Editing a nanobody against a bacterial glutaredoxin

The target, a glutaredoxin from Gammaproteobacteria: MNSKTLLLYSGDGCHLCDQAKDIVFQVLPADWRLEEISIRGVPELEARYGVRIPVIAIAGGEEKGWPFTAGQVRKMVGMSEA

The starting nanobody: QVQLQESGGGLVQAGGSLRLSCAASGRTSSIYYMGWFRQAPGKEREFVAAVRMSDGVTYYADSVKGRFTISRDNAKNTVFLQMNSLKPEDTAVYYCAGLASYYGSGGRHYIIYWGKGTQVTVSS

Predicted structure:
Amino acid sequence: MNSKTLLLYSGDGCHLCDQAKDIVFQVLPADWRLEEISIRGVPELEARYGVRIPVIAIAGGEEKGWPFTAGQVRKMVGMSEA
Amino acid sequence: QVQLQESGGGLVQAGGSLRLSCAASGRTSSIYYMGWFRQAPGKEREFVAAVRMSDGVTYYADSVKGRFTISRDNAKNTVFLQMNSLKPEDTAVYYCAGLASYYGSGGRHYIIYWGKGTQVTVSS
């Protein structure tokens, strides 16, 4: 569960997903990684996230859909480290 | 897999200029963003500027817009931070950072590599 991984749910041609990565670069802590997960071809993910991408998430924790700010993402990863 | 080396720091009077350089080595083709962060004593590290390596789009913290310019060389192995109109508040250790991609279980992953930092001191 606590693997210090931020998930990014994305899809083909998702221009906002590039903007999401811009924000993540600004705030992602040094011992964290970003894992990009395409929802295409995965029915459960398309149903859950299809019109909401980009969605960032922590496994077993908080999700946040677009739009989000660097401050909001920083809080999200900082709250999960405790 | 990626190593970053900063240079160009030093002591400068307020209103002056400095140019920082960051040279990347190793798996440089995997770098998605390169940029600069800074940390003053007793403060949290803060974002300064970044460039997306695929298309050259740049981003700046509000506190440096109009004064700092990030750029990259033709080989895309080195990024530069031109710092103009420097203020004492810009005094910090400046770190180069790179967000690099790689493929692992489950697809594409990204991690951040950090340089060791270079001191910039702006006297009043």
């Amino acid at each position: 569960m606590n693997s210090k991984t931020l998930l990014l749910y994305s899809g083909d041609g998702c221009h906002l997903c590039d903007q999401a990565k811009d924000i993540v670069f600004q705030v992602l802590p040094a011992d964290w990684r970003l894992e990009e997960i395409s929802i295409r071809g995965v029915p459960e993910l398309e149903a859950r996230y299809g019109v909401r991408i980009p969605v960032i998430a922590i496994a077993g924790g908080e999700e946040k859909g677009w739009p989000f700010t660097a401050g909001q993402v920083r809080k999200m990863v900082g709250m999960s480290e405790a | 897999q990626v190593q970053l080396q900063e240079s160009g720091g030093g002591l400068v009077q307020a209103g002056g200029s400095l140019r920082l350089s960051c040279a990347a080595s190793g798996r440089t083709s995997s770098i998605y963003y390169m940029g600069w962060f800074r940390q003053a004593p007793g403060k949290e590290r803060e974002f300064v500027a970044a460039v997306r390596m695929s298309d050259g789009v740049t981003y700046y913290a509000d506190s440096v817009k109009g004064r700092f310019t990030i750029s990259r060389d033709n080989a895309k192995n080195t990024v530069f931070l031109q710092m103009n109109s420097l203020k004492p508040e810009d005094t910090a250790v400046y770190y180069c950072a790179g967000l690099a991609s790689y493929y692992g279980s489950g697809g594409r992953h990204y991690i951040i590599y950090w340089g060791k930092g270079t001191q910039v001191t702006v006297s009043s």

The site has two parts. A target helix presents D18, K21, D22, F25 and Q26, with L28 just beyond, and a neighboring strand runs from R33 to I37. The binder surrounds F25 with Y33, F37, A50, A97, L99 and I112, reaches D22 with Y33, R52 and Y59, and lays its CDR3 loop along the strand. Numbering is sequential along each chain.

All structures and binding verdicts here come from computation, with nothing measured. Each step edits the parent sequence, the best design so far, and is compared with it.

Step 1, Y59F+L99K, scores far below the parent sequence. The edits remove the hydroxyl with which binder Y59 hydrogen-bonds to target D22 and put a charge where L99 rests against target F25. Either could be costly, but the variant has no reliable pose, so its new contacts are unknown.

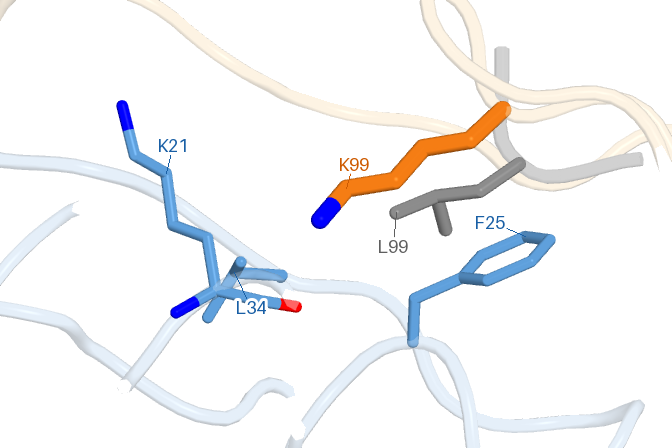
L99K near target K21, F25 and L34, with the old side chain in gray, the new one in orange and target residues in blue. Only one of the repeated predictions is pictured each time, with dashes for its possible hydrogen bonds; the text follows the consensus of the predictions, so the two can differ.

In step 2, Y32L+Y110F is strongly disfavored by the calculation. Binder Y32 has no consistent contact, whereas Y110 lies against target K21 and L34 and hydrogen-bonds to E36. Phenylalanine keeps the ring but cannot make that side-chain bond, a plausible cause in a complex too uncertain to inspect.

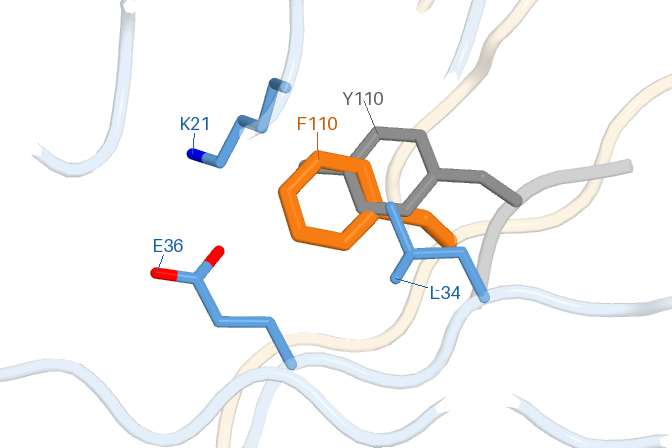
Y110F beside target K21, L34 and E36.

Step 3 makes L99E alone, and the modelled interaction gets weaker. No dependable pose emerges, but the cost belongs to this one edit. A carboxylate is expensive to strip of water and probably a poor substitute for leucine against the ring of target F25.

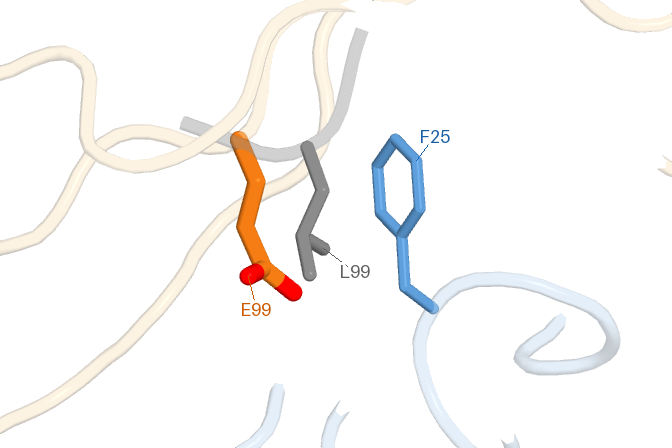
L99E next to target F25.

Step 4, M34R+L99V+S105W, scores about level with the parent sequence. Binder V99 still meets target F25, suggesting that a smaller hydrophobic side chain can serve. R34 loses methionine's faint touch on F25, and W105 only grazes target E35, as serine did. Binder Y110 gains contacts with K21 and F25, while Y33, F37 and A50 lose some packing. The edits are not kept.

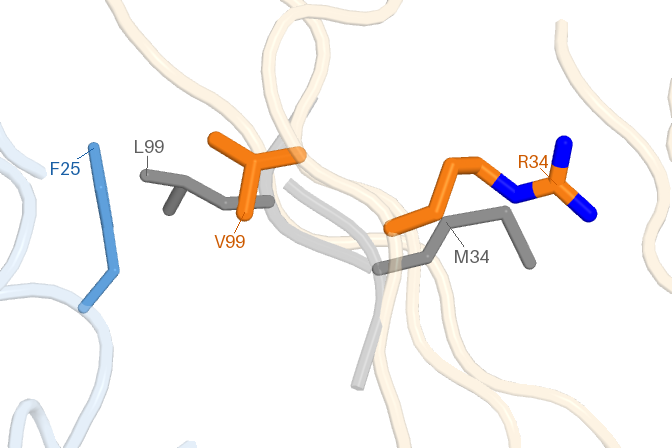
L99V and M34R with target F25.

With R52N+I111Y in step 5, the nanobody is predicted to bind much worse. Binder R52 forms a salt bridge with target D22, which the shorter, neutral asparagine cannot replace. I111 only brushes target W32, and without a trustworthy pose the effect of a larger ring there is unclear.

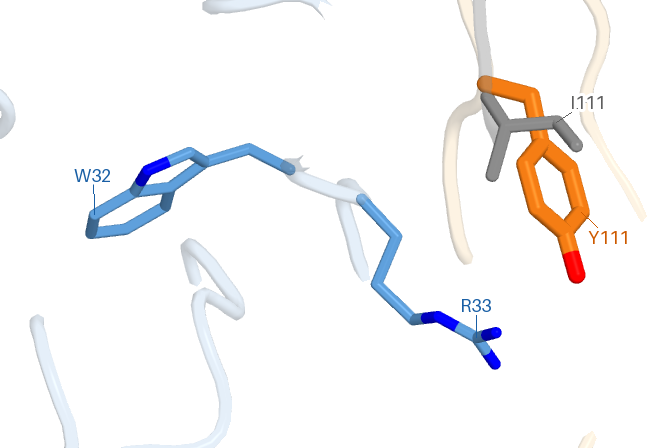
I111Y overlaid on the parent pose, near target W32 and R33.

Step 6, R52H+Y59N, is predicted to destabilize the complex. Both binder positions serve target D22. Histidine is mostly neutral and asparagine lacks tyrosine's reach, so both interactions may be lost, though the model cannot place the variant with confidence.

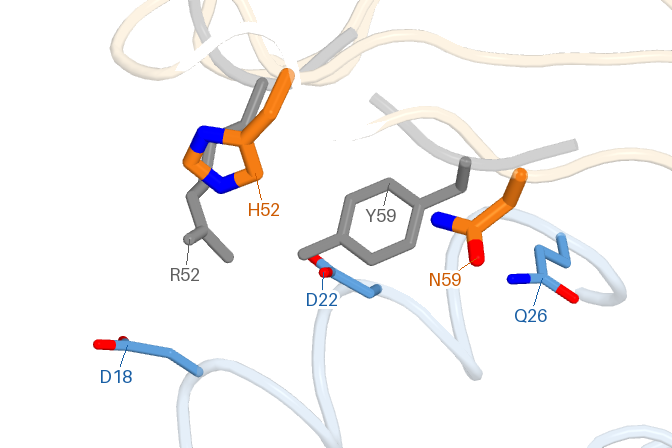
R52H and Y59N with target D18, D22 and Q26.

For G35I+H109R in step 7, the modelled interaction gets much weaker. Binder G35 sits at the edge of target F25, where a branched side chain may not fit. H109 lies against target E35, so arginine might seem a natural partner, but no reliable pose shows such a pairing.

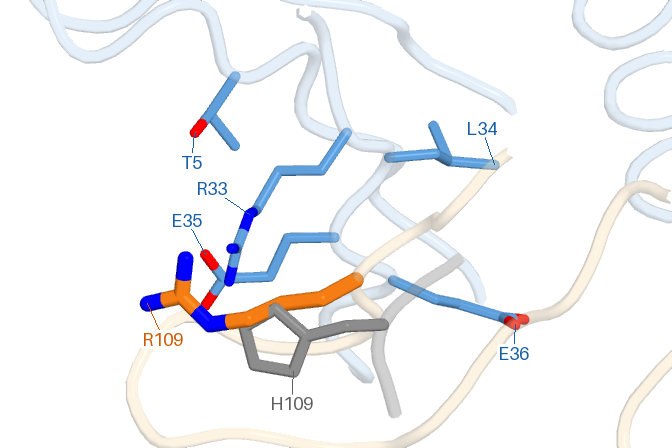
H109R overlaid on the parent pose, with target T5, R33, L34, E35 and E36.

Step 8, R52Y+Y102Q+Y110H, scores far below the parent sequence. It alters the binder's salt bridge to target D22, its hydrogen bond from Y102 to target R33, and the tyrosine spanning target K21, L34 and E36. The pose is unresolved, and the three effects cannot be separated.

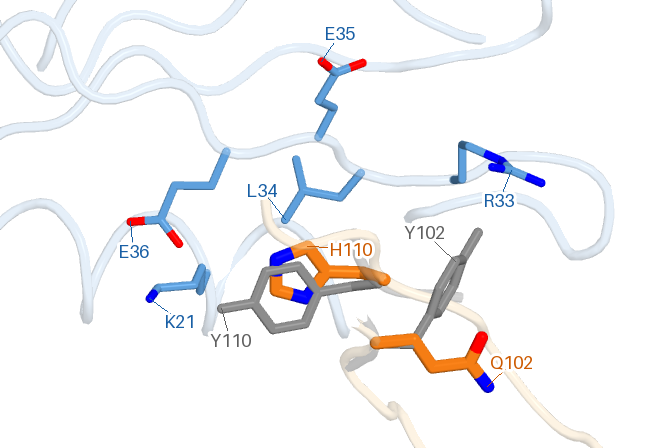
Y110H and Y102Q overlaid on the parent pose, with target K21 and R33 through E36.

In step 9, Y59R+A97I is predicted to destabilize the complex severely. Arginine could in principle pair with target D22, but it gives up the tyrosine ring that rests there. Isoleucine adds bulk where binder A97 already touches target F25. Crowding is a reasonable guess, with no firm pose to confirm it.

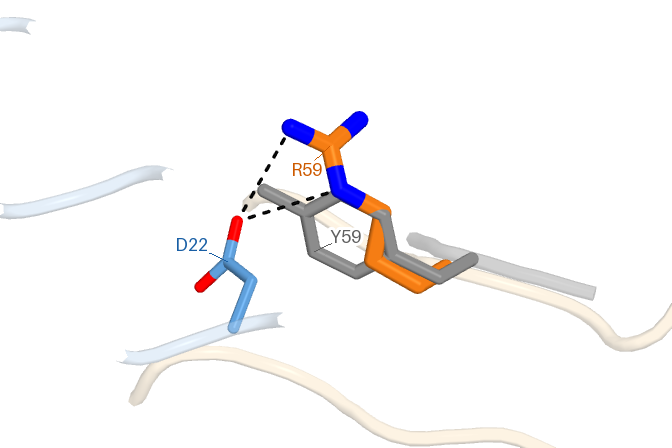
Y59R beside target D22.

The calculation heavily disfavors step 10, Y32E+L99K+I112M. Lysine again replaces a hydrophobic neighbor of target F25, as flexible methionine replaces binder I112 against target F25 and L28. The placement is uncertain, but the result fits step 3 in suggesting that position 99 resists charge.

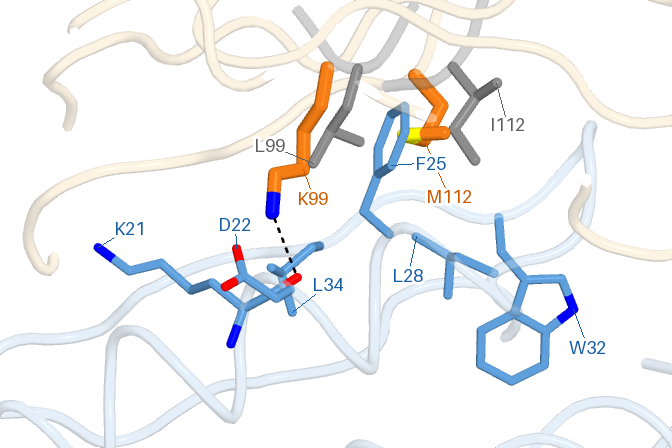
I112M and L99K among target K21, D22, F25, L28, W32 and L34.

Step 11, Y33R+Y59W+A97V, is predicted to bind far worse. Binder Y33 touches target K21, D22 and F25, Y59 bonds to D22, and A97 abuts F25. All three change around the same helix, and no credible pose remains to show which matters most.

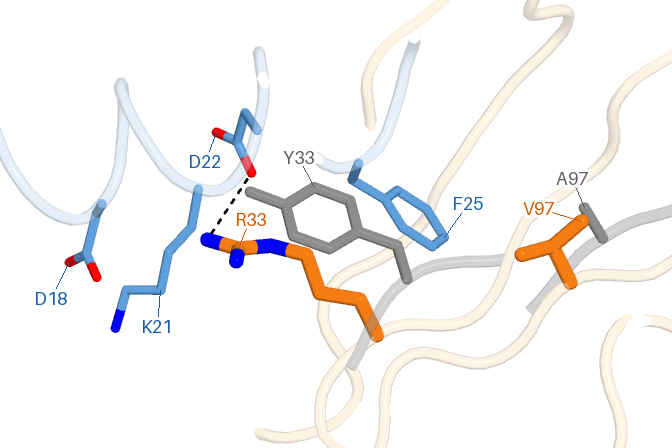
Y33R and A97V with target D18, K21, D22 and F25.

M34I+H109R, in step 12, scores below the parent sequence. Binder M34 hardly reaches target F25, and the variant yields no usable contacts. Arginine at 109 has now appeared in two disfavored designs, perhaps because target R33 lies near E35 and offsets its attraction, though the edit is never tested alone.

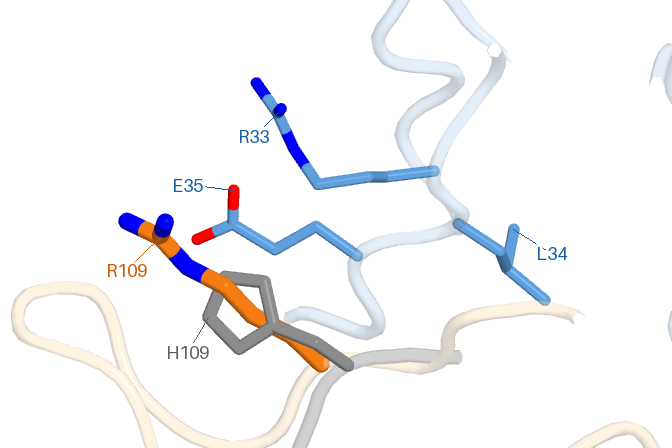
H109R beside target R33, L34 and E35.

Step 13 brings G106D+Y110L+I111L, and the modelled interaction weakens. Aspartate places a negative charge near target E35 and E36, while leucine at binder position 110 drops both the ring and its hydroxyl. Repulsion and lost contact are both plausible, although the pose is too doubtful to tell.

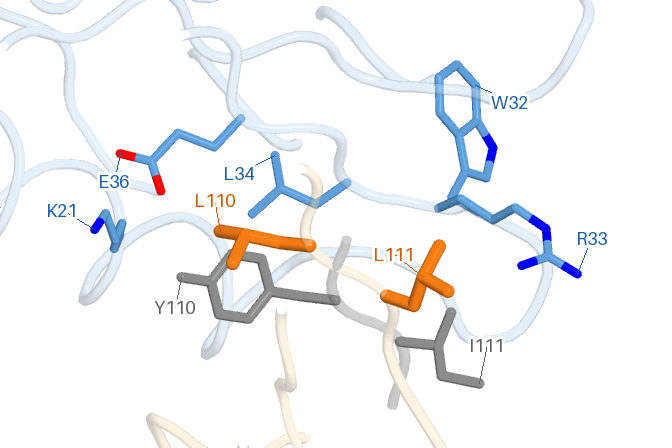
Y110L and I111L with target K21, W32, R33, L34 and E36.

Step 14, Y32W+R108K+H109I, scores far above the parent sequence and replaces it. Binder W32 still makes no lasting contact, and K108 keeps the backbone hydrogen bond to target E36. I109 lies against both target R33 and E35, where histidine met only E35, while binder Y102 loses its bond to target R33.

Isoleucine suits an extended strand and can cover the nonpolar stems of charged side chains. That makes it an appealing explanation, but the gain belongs to the three edits together.

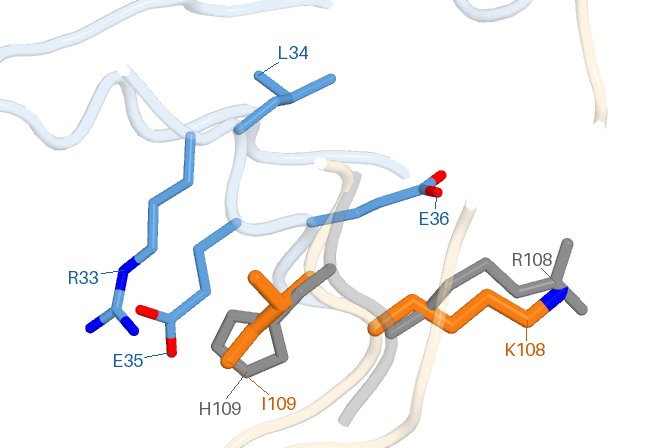
H109I and R108K along target R33, L34, E35 and E36.

In step 15, L99A+G107Y+Y110F is strongly disfavored. Alanine offers target F25 less surface than leucine or valine, tyrosine adds bulk near target E36, and binder position 110 again loses the hydroxyl that bonds to E36. With no settled pose, each remains only a suspect.

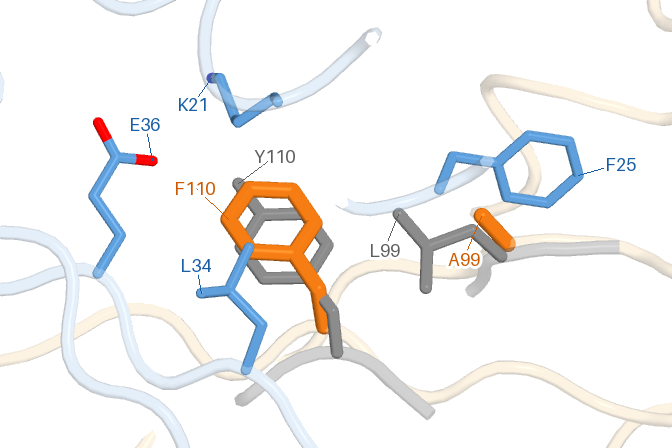
Y110F and L99A with target K21, F25, L34 and E36.

Step 16, R52I+Y59F+A97V, is predicted to bind much worse. Two of the binder's polar partners for target D22 become nonpolar, and valine enlarges a small neighbor of target F25. The model finds no convincing pose, but covering an aspartate while removing its partners would be expected to cost stability.

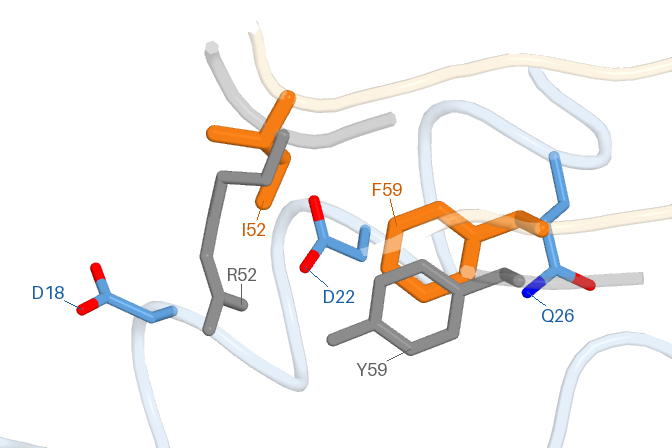
Y59F and R52I with target D18, D22 and Q26.

Step 17 makes Y33R alone, which is predicted to stabilize the complex greatly and gives the new parent sequence. Tyrosine hydrogen-bonded to target D22 and to the backbone of D18 and D22. Arginine forms salt bridges with both aspartates, keeps the D18 backbone bond and still rests on F25, though it leaves K21. Binder R52 now also lies against D22, and Y59 shifts its bond to the D22 backbone and touches Q26.

Arginine seems to suit this spot because its charged tip meets two acids while its long stem can cover the ring. The same edit was part of step 11, so that loss probably came from Y59W, A97V or the combination, although the parent also differed.

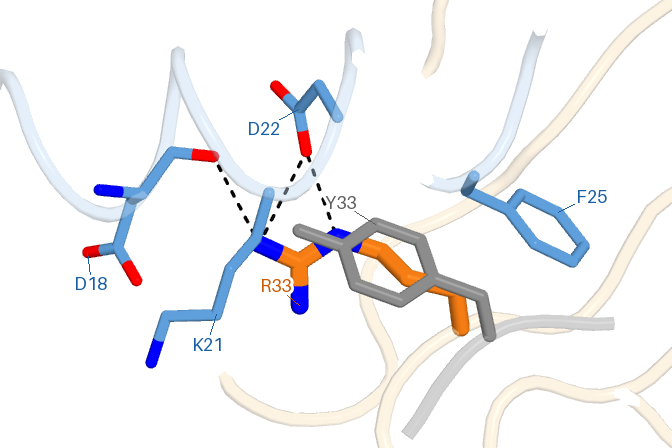
Y33R with target D18, K21, D22 and F25.

With G35M+G106L in step 18, the modelled interaction gets far weaker. Both binder glycines only skim the target, G35 at F25 and G106 at E35 through I37. Larger side chains may collide or distort the backbone, but there is no reliable pose to check.

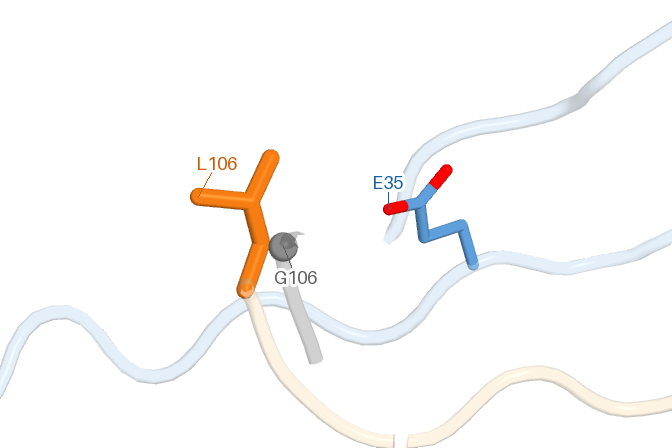
G106L near target E35.

Step 19, G107N+I111E, is favored by the calculation and is carried forward. Binder G107 scarcely reached the strand, whereas asparagine lies against target E35 and hydrogen-bonds to it, a natural role for an amide. I111 had come to rest on target R33, and glutamate only grazes that residue, with no salt bridge seen. The new bond may explain the gain, but neither edit is isolated.

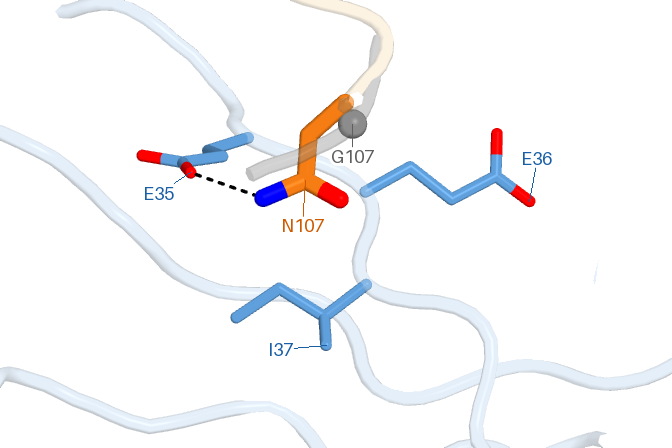
G107N beside target E35, E36 and I37.

The best design carries Y32W+Y33R+G107N+R108K+H109I+I111E. It scores far above the start and has a confidently predicted interface.

Its sequence: QVQLQESGGGLVQAGGSLRLSCAASGRTSSIWRMGWFRQAPGKEREFVAAVRMSDGVTYYADSVKGRFTISRDNAKNTVFLQMNSLKPEDTAVYYCAGLASYYGSGNKIYEIYWGKGTQVTVSS

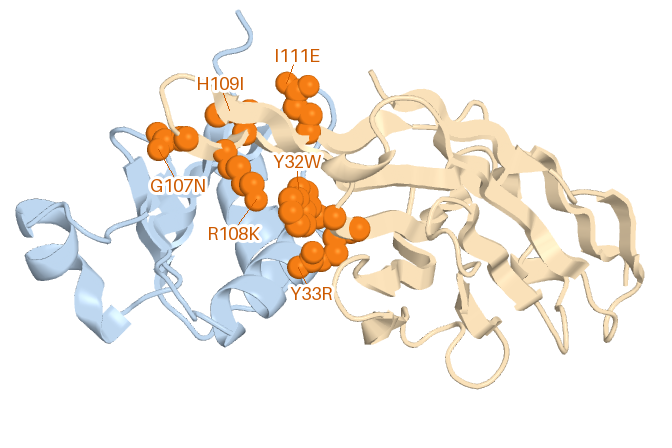
The whole final complex, with the target in pale blue, the binder in pale orange and side chains that differ from the start as orange spheres.

For this target, the predictions favor positive charge facing D18 and D22. Arginine at binder position 33 is the clearest single gain, supported by R52 and Y59 at D22. Every variant replacing either of those two scores lower, always alongside other edits.

Around target F25 and nearby Q26 and L28, they favor a snug hydrophobic surface from binder F37, F47, A50, A97, L99 and I112. Position 99 appears to tolerate valine but not charge, and designs that enlarge G35 or A97 fare poorly.

Along the target strand, they favor backbone hydrogen bonds from binder positions 108 and 110 to E36 and L34, with Y110 linking K21 to E36. Isoleucine at 109 against target R33 and E35, and asparagine at 107 bonding to E35, both belong to favored combinations. Variants that replace Y110 or G106, or put arginine at 109, are all disfavored, so those edits are best avoided until tested singly.